A lysine near the tip of the amino-terminal loop of translation initiation factor IF-1 stood out at this site, lying between two aspartates of the starting antibody Fv. Beside that loop, the target's strands offered a mixture of hydrophobic and charged side chains. Every structure and binding effect described here was computed, not measured.

The target sequence was: MKDNVIVVEGEVIENLPNTLFKVKLFNSEKVILCYLSGKMRKNYIKILPGDKIRAEITPYDLNRGRIVYRI

The starting design was: VH: QVQLVQSGAEVKKPGSSVKVSCKASGGTNKYYSISWVRQAPGQGLEYLGYILMYFLTSNYNEKFKGRVTITADKSTSTAYMELSSLRSEDTAVYYCARRDTRKRPGKEQLYVWGQGTMVTVSS VL: DVVMTQSPLSLPVTLGQPASISCRSSQSLVDVDGDNMLNWFQQRPGQSPRRLIYKASNRASGVPDRFSGSGSGTDFTLKISRVEAEDVGVYYCMQDYDIIDTFGQGTKLEIK

The predicted pose of the binder on its target:
């Protein structure tokens, strides 16, 4: 797990407008709002409900995550 | 300055459990993780898993899933690693290590290790 | 799991001579921001490990400049330009690309 960000994993429960996703964190009741990383957007990665993903959260906004990997 | 102090050495019988504590002190950042790493005598480092102190969520090396439990008490800045169904090959020094998950401007992120806890499993 | 493979596993070196340790990962360690998520640790006899290098090539605070890291993707190298007596110990590479970290087997550096 890398430095400088809070790395979490979870399951996409809902796709939202503007390429946003509700993600339920594993081993938690917490749901956060996620968006694709620039690299994943450039590579046209598609995220669907039920997909397991890895996201990065900054301490500046604990309710938002940047999706960096589809598990 | 961040310091990690671990609980003392333990001698255990096969089939029992051990719980090692790791108290973090000396820092102001609340966004950090505590990882657990072990080292059998004369062997290399083996990663067990981690806990995110802010979210209190844990992840485990698949090799140990089902036997290892990593928890924490946020109010005392203390993480715990419990290993169950102990066997002789679990004899090792168990380290905790802290990684700050918040970037500090112009500073390297800290990576601090505890002093280690010897756990001996023998009949 | 990301598998980390070091070579050599044993490295006898003459004082004042260079040393080089190789580490290879089973998959690329380049993250979405282009950083190589590879660390080098030193463990002196009887001590806890300490980080020498992070993100493949950055020296940690207090690490002498005779230590350097290089490489990208799957192949990485730790170099010591001139080995000193205090450098005796075991050196580990570690990936922190994946959510679960993994270590190489370790390289034991000894003075011959």
């Amino acid at each position: 797990m890398k430095d400088n960000v809070i790395v979490v994993e979870g399951e996409v429960i809902e796709n939202l407008p503007n390429t946003l996703f509700k993600v339920k964190l594993f081993n938690s009741e917490k749901v956060i709002l996620c968006y694709l990383s620039g690299k994943m957007r450039k590579n046209y990665i598609k995220i669907l409900p039920g997909d397991k993903i890895r996201a990065e959260i900054t301490p500046y906004d604990l309710n938002r995550g940047r999706i960096v990997y589809r598990i | 300055q961040v310091q990690l102090v671990q609980s003392g050495a333990e001698v255990k019988k096969p089939g029992s459990s051990v719980k090692v504590s790791c108290k973090a002190s000396g820092g102001t950042n609340k966004y950090y993780s505590i990882s657990w790493v072990r080292q059998a005598p004369g062997q290399g480092l083996e990663y067990l898993g981690y806990i995110l102190m802010y979210f209190l969520t844990s992840n485990y090396n698949e090799k140990f899933k089902g036997r290892v439990t990593i928890t924490a008490d946020k109010s005392t800045s203390t993480a715990y690693m419990e290993l169950s169904s102990l066997r002789s090959e679990d004899t090792a020094v168990y380290y905790c290590a802290r990684r700050d998950t918040r970037k500090r401007p112009g500073k390297e992120q800290l990576y601090v290790w505890g002093q280690g806890t010897m756990v001996t499993v023998s009949s | 799991d990301v598998v980390m493979t070091q070579s050599p596993l044993s490295l006898p070196v003459t004082l004042g001579q260079p040393a080089s340790i190789s580490c290879r990962s089973s998959q690329s360690l380049v993250d979405v921001d282009g950083d190589n998520m590879l660390n080098w640790f030193q463990q002196r006899p009887g001590q806890s490990p300490r980080r020498l290098i992070y993100k493949a090539s950055n020296r940690a605070s207090g690490v002498p400049d005779r230590f350097s890291g290089s490489g990208s993707g799957t192949d990485f190298t730790l170099k010591i330009s001139r080995v000193e007596a205090e450098d005796v110990g075991v050196y580990y590479c570690m990936q922190d690309y994946d959510i679960i970290d993994t270590f190489g087997q370790g390289t034991k550096l000894e003075i011959k």

Antibody residues carry the prefix VH or VL, and residues without one belong to the target. Numbering is sequential along each chain.

The first design changed VH R99→L in CDR-H3, where the arginine formed a salt bridge with D3 and a hydrogen bond to the M1 backbone. It was predicted to come out behind the start, which remained the working design. No reliable pose emerged, but leucine could make neither polar interaction, which probably mattered in this arrangement.

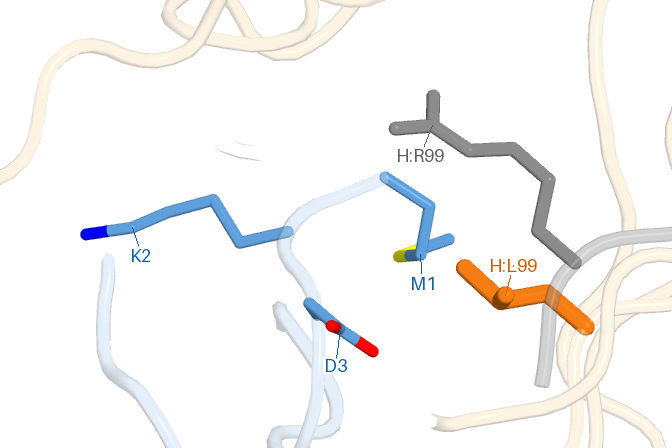
VH R99→L is shown with the old side chain in gray, the new one in orange, and target residues M1, K2 and D3 in blue. Only one of the repeated predictions is pictured each time, with dashes for its possible hydrogen bonds; the text counts only contacts that most of the models share.

The next design paired VH T101→G in CDR-H3 with VL D33→S in CDR-L1. The threonine lay against V5 and I6, while the aspartate bridged K2 and R66, close to the like charge of E56. The variant was predicted to bind far less avidly and was dropped. Its placement was uncertain, and lost packing, a looser loop or lost charge could each have contributed.

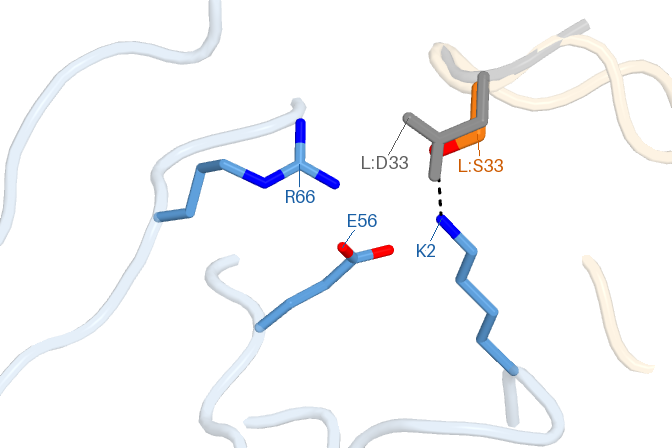
VL D33→S is shown with K2, E56 and R66.

VH Y50→F removed the hydroxyl from a CDR-H2 tyrosine that rested on M1. In our computational screen, it was predicted to weaken binding, so the tyrosine stayed. The variant had no dependable pose, and the starting contacts did not explain why the hydroxyl should matter.

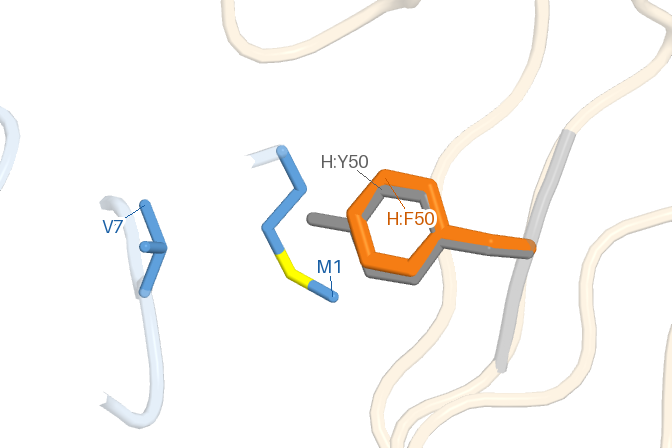
VH Y50→F is shown with M1 and V7, with the variant laid onto the earlier pose.

VL I99→V shortened a CDR-L3 side chain that touched V7, E9 and R54. Binding was expected to be comparable, and the working design stood. The valine met I71 in a shifted pose, where VH Y50 and VH L52 left M1, VH Y50 hydrogen-bonded to E9, and VH F55 reached V8 and L25. The gains and losses may have roughly cancelled.

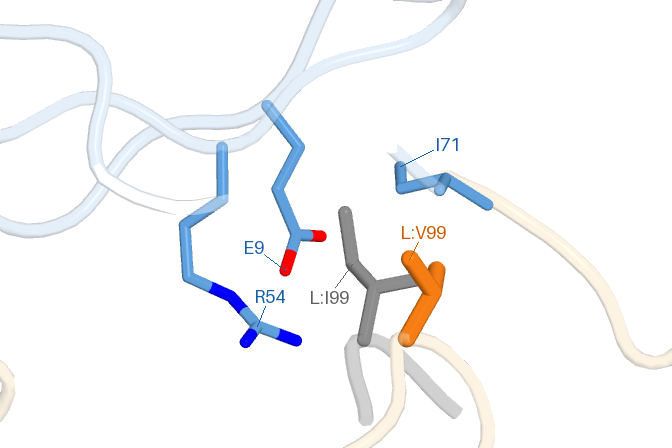
VL I99→V is shown with E9, R54 and I71, with the old binder laid onto the new pose.

Another design combined VH Y50→F, at the contact with M1, and VL D98→E. This CDR-L3 aspartate made a backbone hydrogen bond with M1 and a salt bridge with R54. The pair was predicted to fall behind the working design and was set aside. No trustworthy pose was found, and since the phenylalanine had been unfavorable alone, little could be concluded about the glutamate.

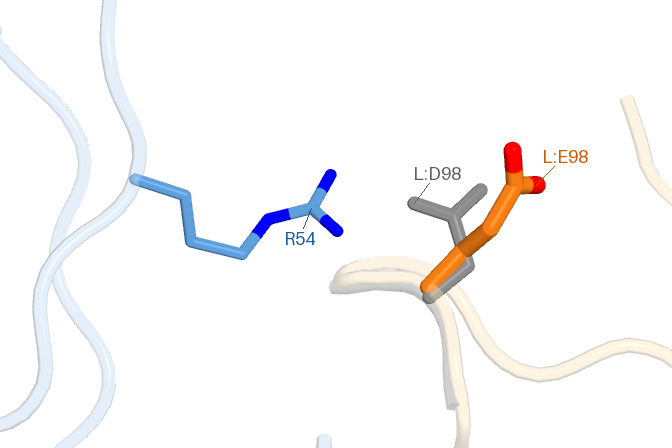
VL D98→E is shown with R54, with the variant laid onto the earlier pose.

VL D33→Q put a longer, neutral amide in place of the aspartate that paired with K2 and R66. This variant was expected to bind far less avidly and was not kept. It could not be placed with confidence, but as a single change it suggested that attraction to the two basic residues outweighed any repulsion from E56.

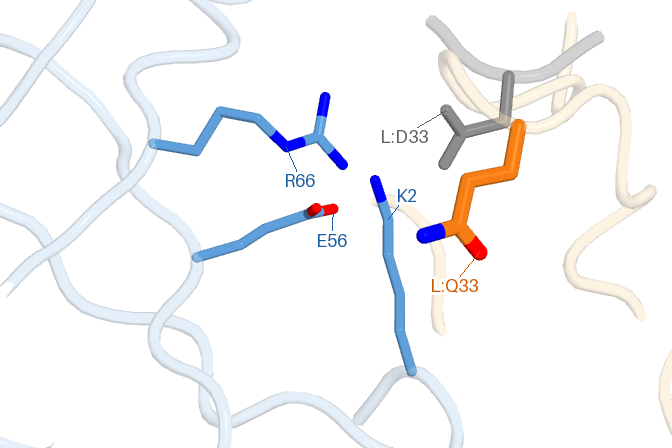
VL D33→Q is shown with K2, E56 and R66.

VL D98→N kept the shape but removed the charge of the residue that held the M1 backbone and paired with R54. The screen predicted stronger binding, and this became the working design. The asparagine made a backbone hydrogen bond to R54 and a further hydrogen bond to Y69. The pose shifted too: VH Y50 and VH L52 released M1, VH Y31 left L62, VH Y50 bonded to E9, and VH F55 met V8 and L25. An amide can donate hydrogen bonds as well as accept them, which may have favored this seating along the target's strands.

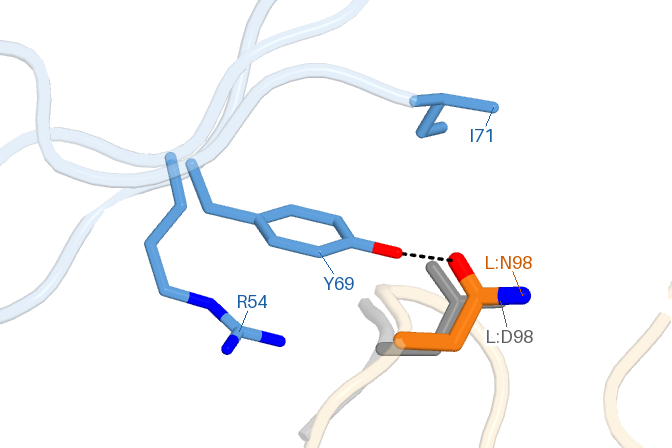
VL D98→N is shown with R54, Y69 and I71, with the old binder laid onto the new pose.

VH R102→Y replaced a CDR-H3 arginine that, in the new pose, hydrogen-bonded to N4. Predicted binding was far better, and the change was carried forward. The tyrosine kept a hydrogen bond to N4 and also packed against N4 and I6. Nearby, VH R104 gained contact with N4, and VH P105 with K2 and N4, although VH S58 lost a hydrogen bond to N27. A ring with a polar tip probably suited this patch because it could serve both an amide and a hydrophobic neighbor.

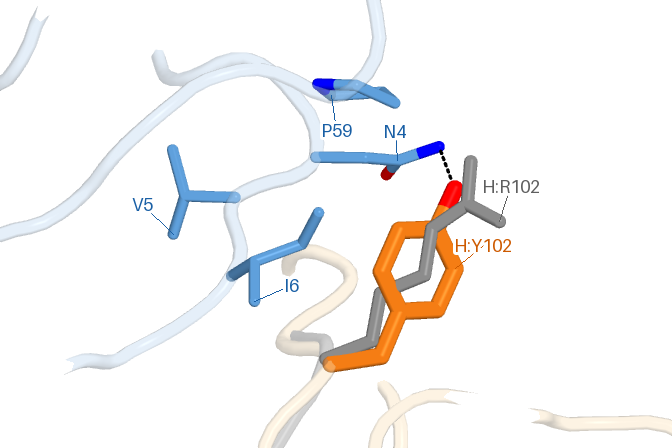
VH R102→Y is shown with N4, V5, I6 and P59.

VL V32→I and VL D33→T came together in CDR-L1, where the valine touched K39 and V68 and the aspartate still bridged K2 and R66. The design was predicted to finish far behind and was discarded. Isoleucine kept the valine's partners, but threonine made no lasting contact, and VL N98 lost its bond to Y69. The missing charge was the likelier cause, though the two changes were not separated.

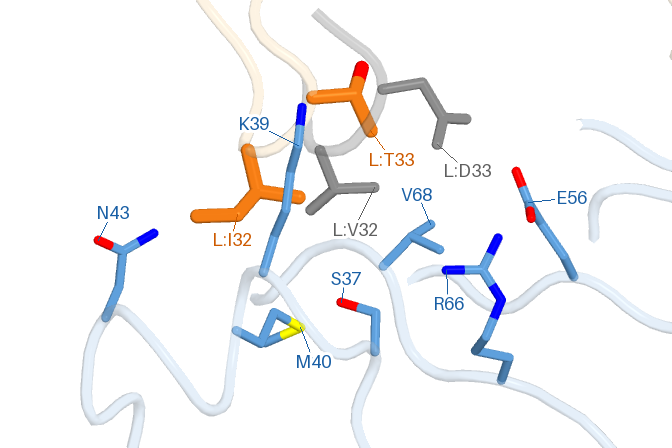
VL V32→I and VL D33→T are shown with target residues including K39, E56, R66 and V68.

VH Y50→H altered the hydrogen-bond partner of E9, while VL D33→E lengthened the acid between K2 and R66. The variant was predicted to bind far less avidly, so neither change was kept. Histidine still bonded to E9. Glutamate retained R66 and stayed near E56, but traded K2 for M1, and VH S58 lost its backbone bond with F26. Reach may therefore have mattered along with charge at VL position 33, although the histidine could have shared the blame.

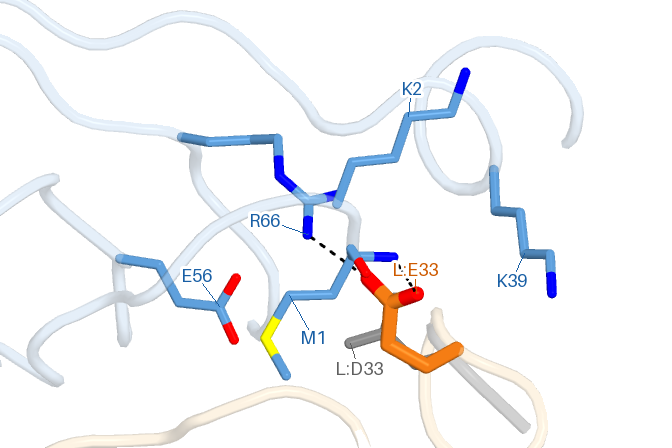
VL D33→E is shown with M1, K2, K39, E56 and R66.

VH Y31→R in CDR-H1 accompanied VL Y97→H in CDR-L3. The first tyrosine lay on I6, and the second lay on Y69 and made a backbone hydrogen bond to R54. The screen predicted much weaker binding, and both tyrosines stayed. Arginine bonded to the P59 backbone, while histidine only grazed R54. The pose moved, returning VH Y50 and VH L52 to M1 and breaking the bond to E9, so one or both tyrosines may have supported the previous seating.

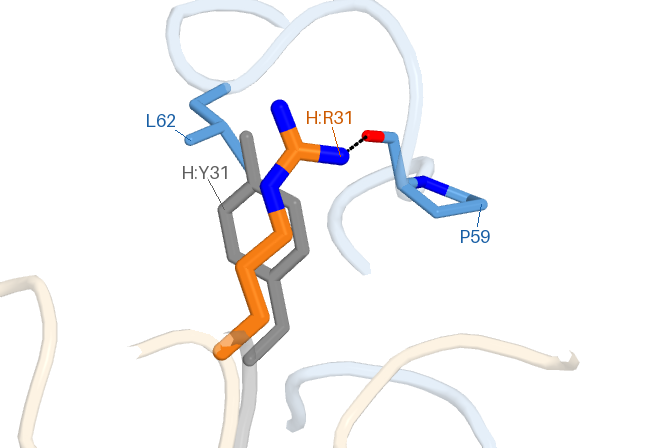
VH Y31→R is shown with P59 and L62, with the old binder laid onto the new pose.

VH T101→M changed a residue whose backbone now hydrogen-bonded with that of V7. Binding was expected to be far poorer, and threonine was retained. Methionine touched M1 and I6, but the backbone bond disappeared, and VL I99 lost I53 and Y69. Threonine's short, branched side chain favors an extended backbone, which may have helped it pair with the target strand. Neither methionine nor the glycine tried earlier has that branching.

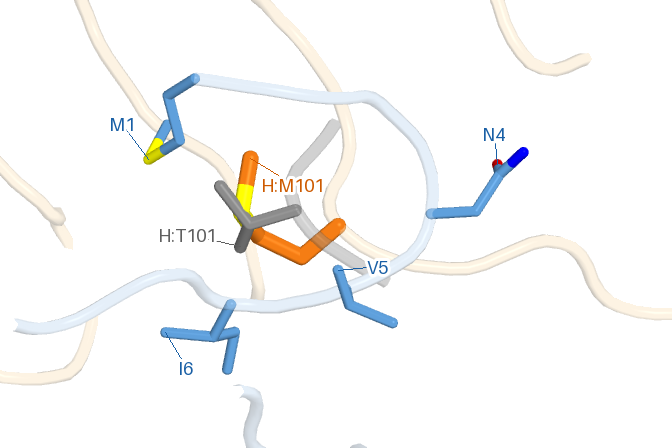
VH T101→M is shown with M1, N4, V5 and I6, with the old binder laid onto the new pose.

VH S58→W put a large ring on a CDR-H2 residue whose backbone bonded to F26 and N27. It was predicted to come out level with the working design and was not adopted. Both bonds survived and tryptophan added packing against N27, while VH T57 lost its bond to F26. A position that worked through its backbone plausibly cared little about side-chain size.

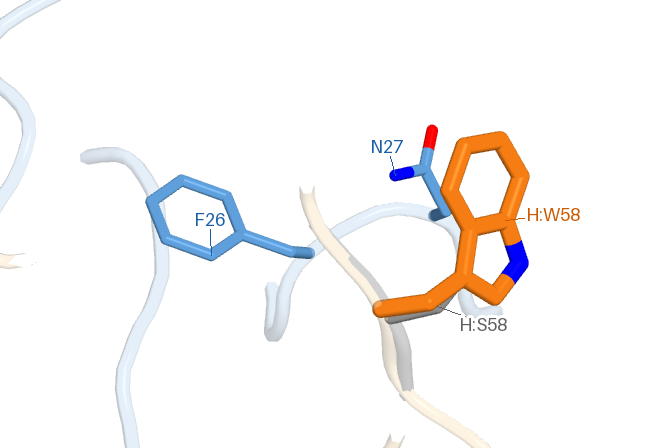
VH S58→W is shown with F26 and N27.

VH T57→G was then combined with VH R99→K. The CDR-H2 threonine touched L25 and bonded to the F26 backbone, whereas the arginine no longer had a stable target contact. The variant was predicted to bind more avidly and became the working design. Glycine only brushed F26 and S28, lysine found no steady partner, and VH F55 gained a backbone hydrogen bond to S28. Glycine may have let the loop settle differently, but the contacts explained little, and neither change could be credited alone.

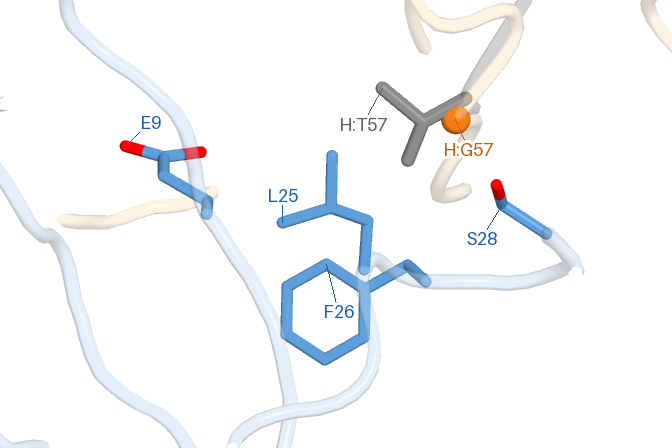
VH T57→G is shown with E9, L25, F26 and S28.

VH F55→D exchanged a CDR-H2 ring for a small acid. The phenylalanine sat among V8, L25, K30 and I57, with its backbone bonded to S28. In the screen, this was predicted to weaken binding greatly, and it was rejected. No convincing pose remained. Aspartate probably could not fill this largely hydrophobic patch and would have been costly to bury, even with K30 nearby.

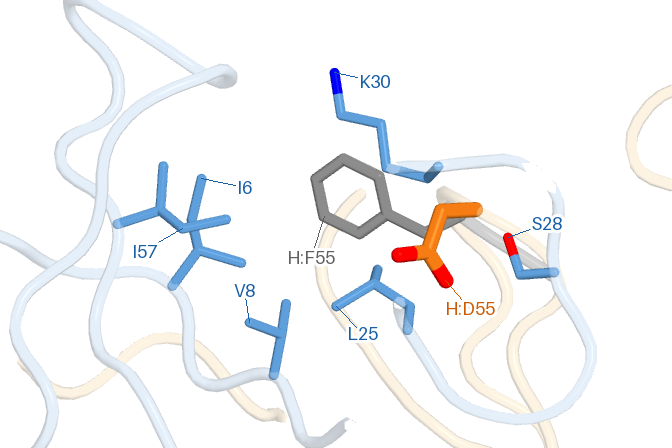
VH F55→D is shown with I6, V8, L25, S28, K30 and I57, with the variant laid onto the earlier pose.

VH Y54→L and VH P105→L replaced a CDR-H2 tyrosine resting on L62 and a CDR-H3 proline against M1, D3 and N4. Predicted binding was poorer, leaving the working design unchanged. VH L54 only skimmed I6, I57 and L62, while VH L105 kept M1 and D3 and added a backbone bond to D3. Among other rearrangements, VH F55 lost V8 and gained L62. Losing either the aromatic surface or the proline's rigidity could have been responsible.

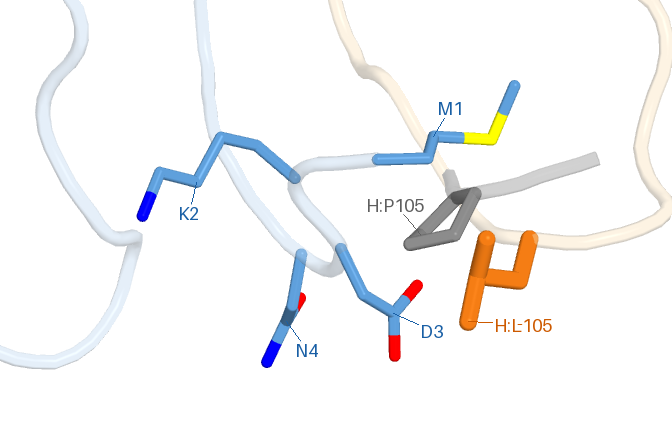
VH P105→L is shown with M1, K2, D3 and N4.

VH G57→S came with VL I99→L. The glycine scarcely reached F26 and S28, and the isoleucine contacted E9, F26, K52, I53, Y69 and I71. The design was predicted to come out ahead, and both changes were kept. Serine restored a hydrogen bond to the F26 backbone, and leucine exchanged I53 for R54 while holding the other partners. VL D33 regained its salt bridge with K2, and VH F55 lost its bond to S28. The added hydroxyl, the different branching or both may have helped.

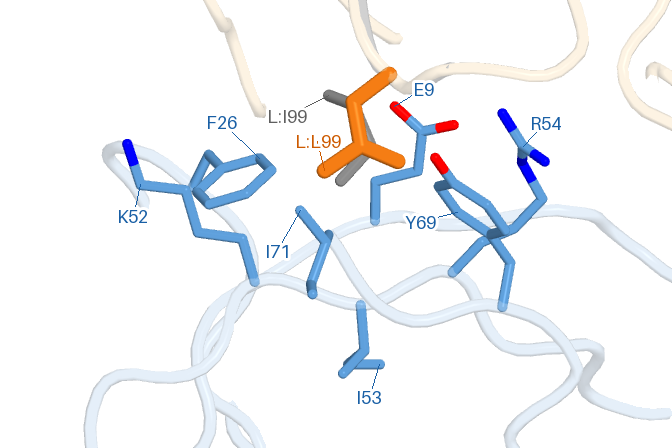
VL I99→L is shown with E9, F26, K52, I53, R54, Y69 and I71.

That design was the best overall, with a confidently modelled interface and far better predicted binding than the start. It carried VH T57→S, VH R99→K, VH R102→Y, VL D98→N and VL I99→L.

Its sequence was: VH: QVQLVQSGAEVKKPGSSVKVSCKASGGTNKYYSISWVRQAPGQGLEYLGYILMYFLSSNYNEKFKGRVTITADKSTSTAYMELSSLRSEDTAVYYCARKDTYKRPGKEQLYVWGQGTMVTVSS VL: DVVMTQSPLSLPVTLGQPASISCRSSQSLVDVDGDNMLNWFQQRPGQSPRRLIYKASNRASGVPDRFSGSGSGTDFTLKISRVEAEDVGVYYCMQDYNLIDTFGQGTKLEIK

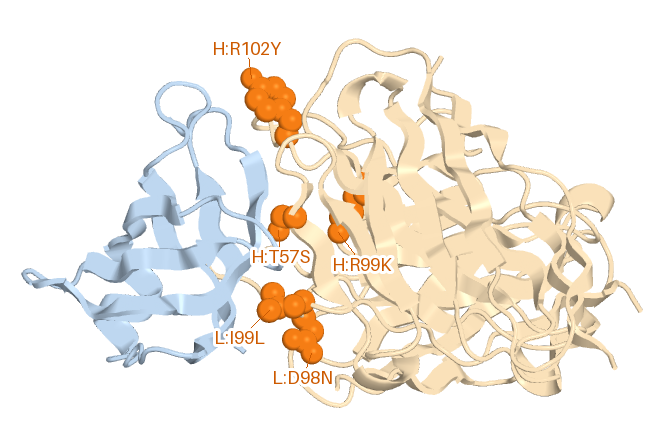
The whole final complex is shown with the target in pale blue, the binder in pale orange, and the side chains that differ from the start as orange spheres.

The predictions favored a binder that held both the amino-terminal segment of IF-1 and the neighboring strands. In CDR-H3, that meant a ring with a polar tip at VH 102, against N4 and I6, and a small branched residue at VH 101, with its backbone paired to V7. In CDR-H2, it meant a hydrophobic ring at VH 55 among V8, L25 and I57, and a tyrosine at VH 50 facing E9. The preferred light chain offered a short acid at VL 33 for K2 and a neutral amide at VL 98 beside R54 and Y69. Serine at VH 57 and leucine at VL 99 were supported only as a pair, while VH 58 tolerated bulk.

The predictions argued most clearly against a neutral residue at VL 33, an acid at VH 55, a long side chain at VH 101 and, in the starting pose, leucine at VH 99 or loss of the VH 50 hydroxyl. On the weaker evidence of paired changes, they also favored keeping VH P105 and the tyrosines at VH 31, VH 54 and VL 97.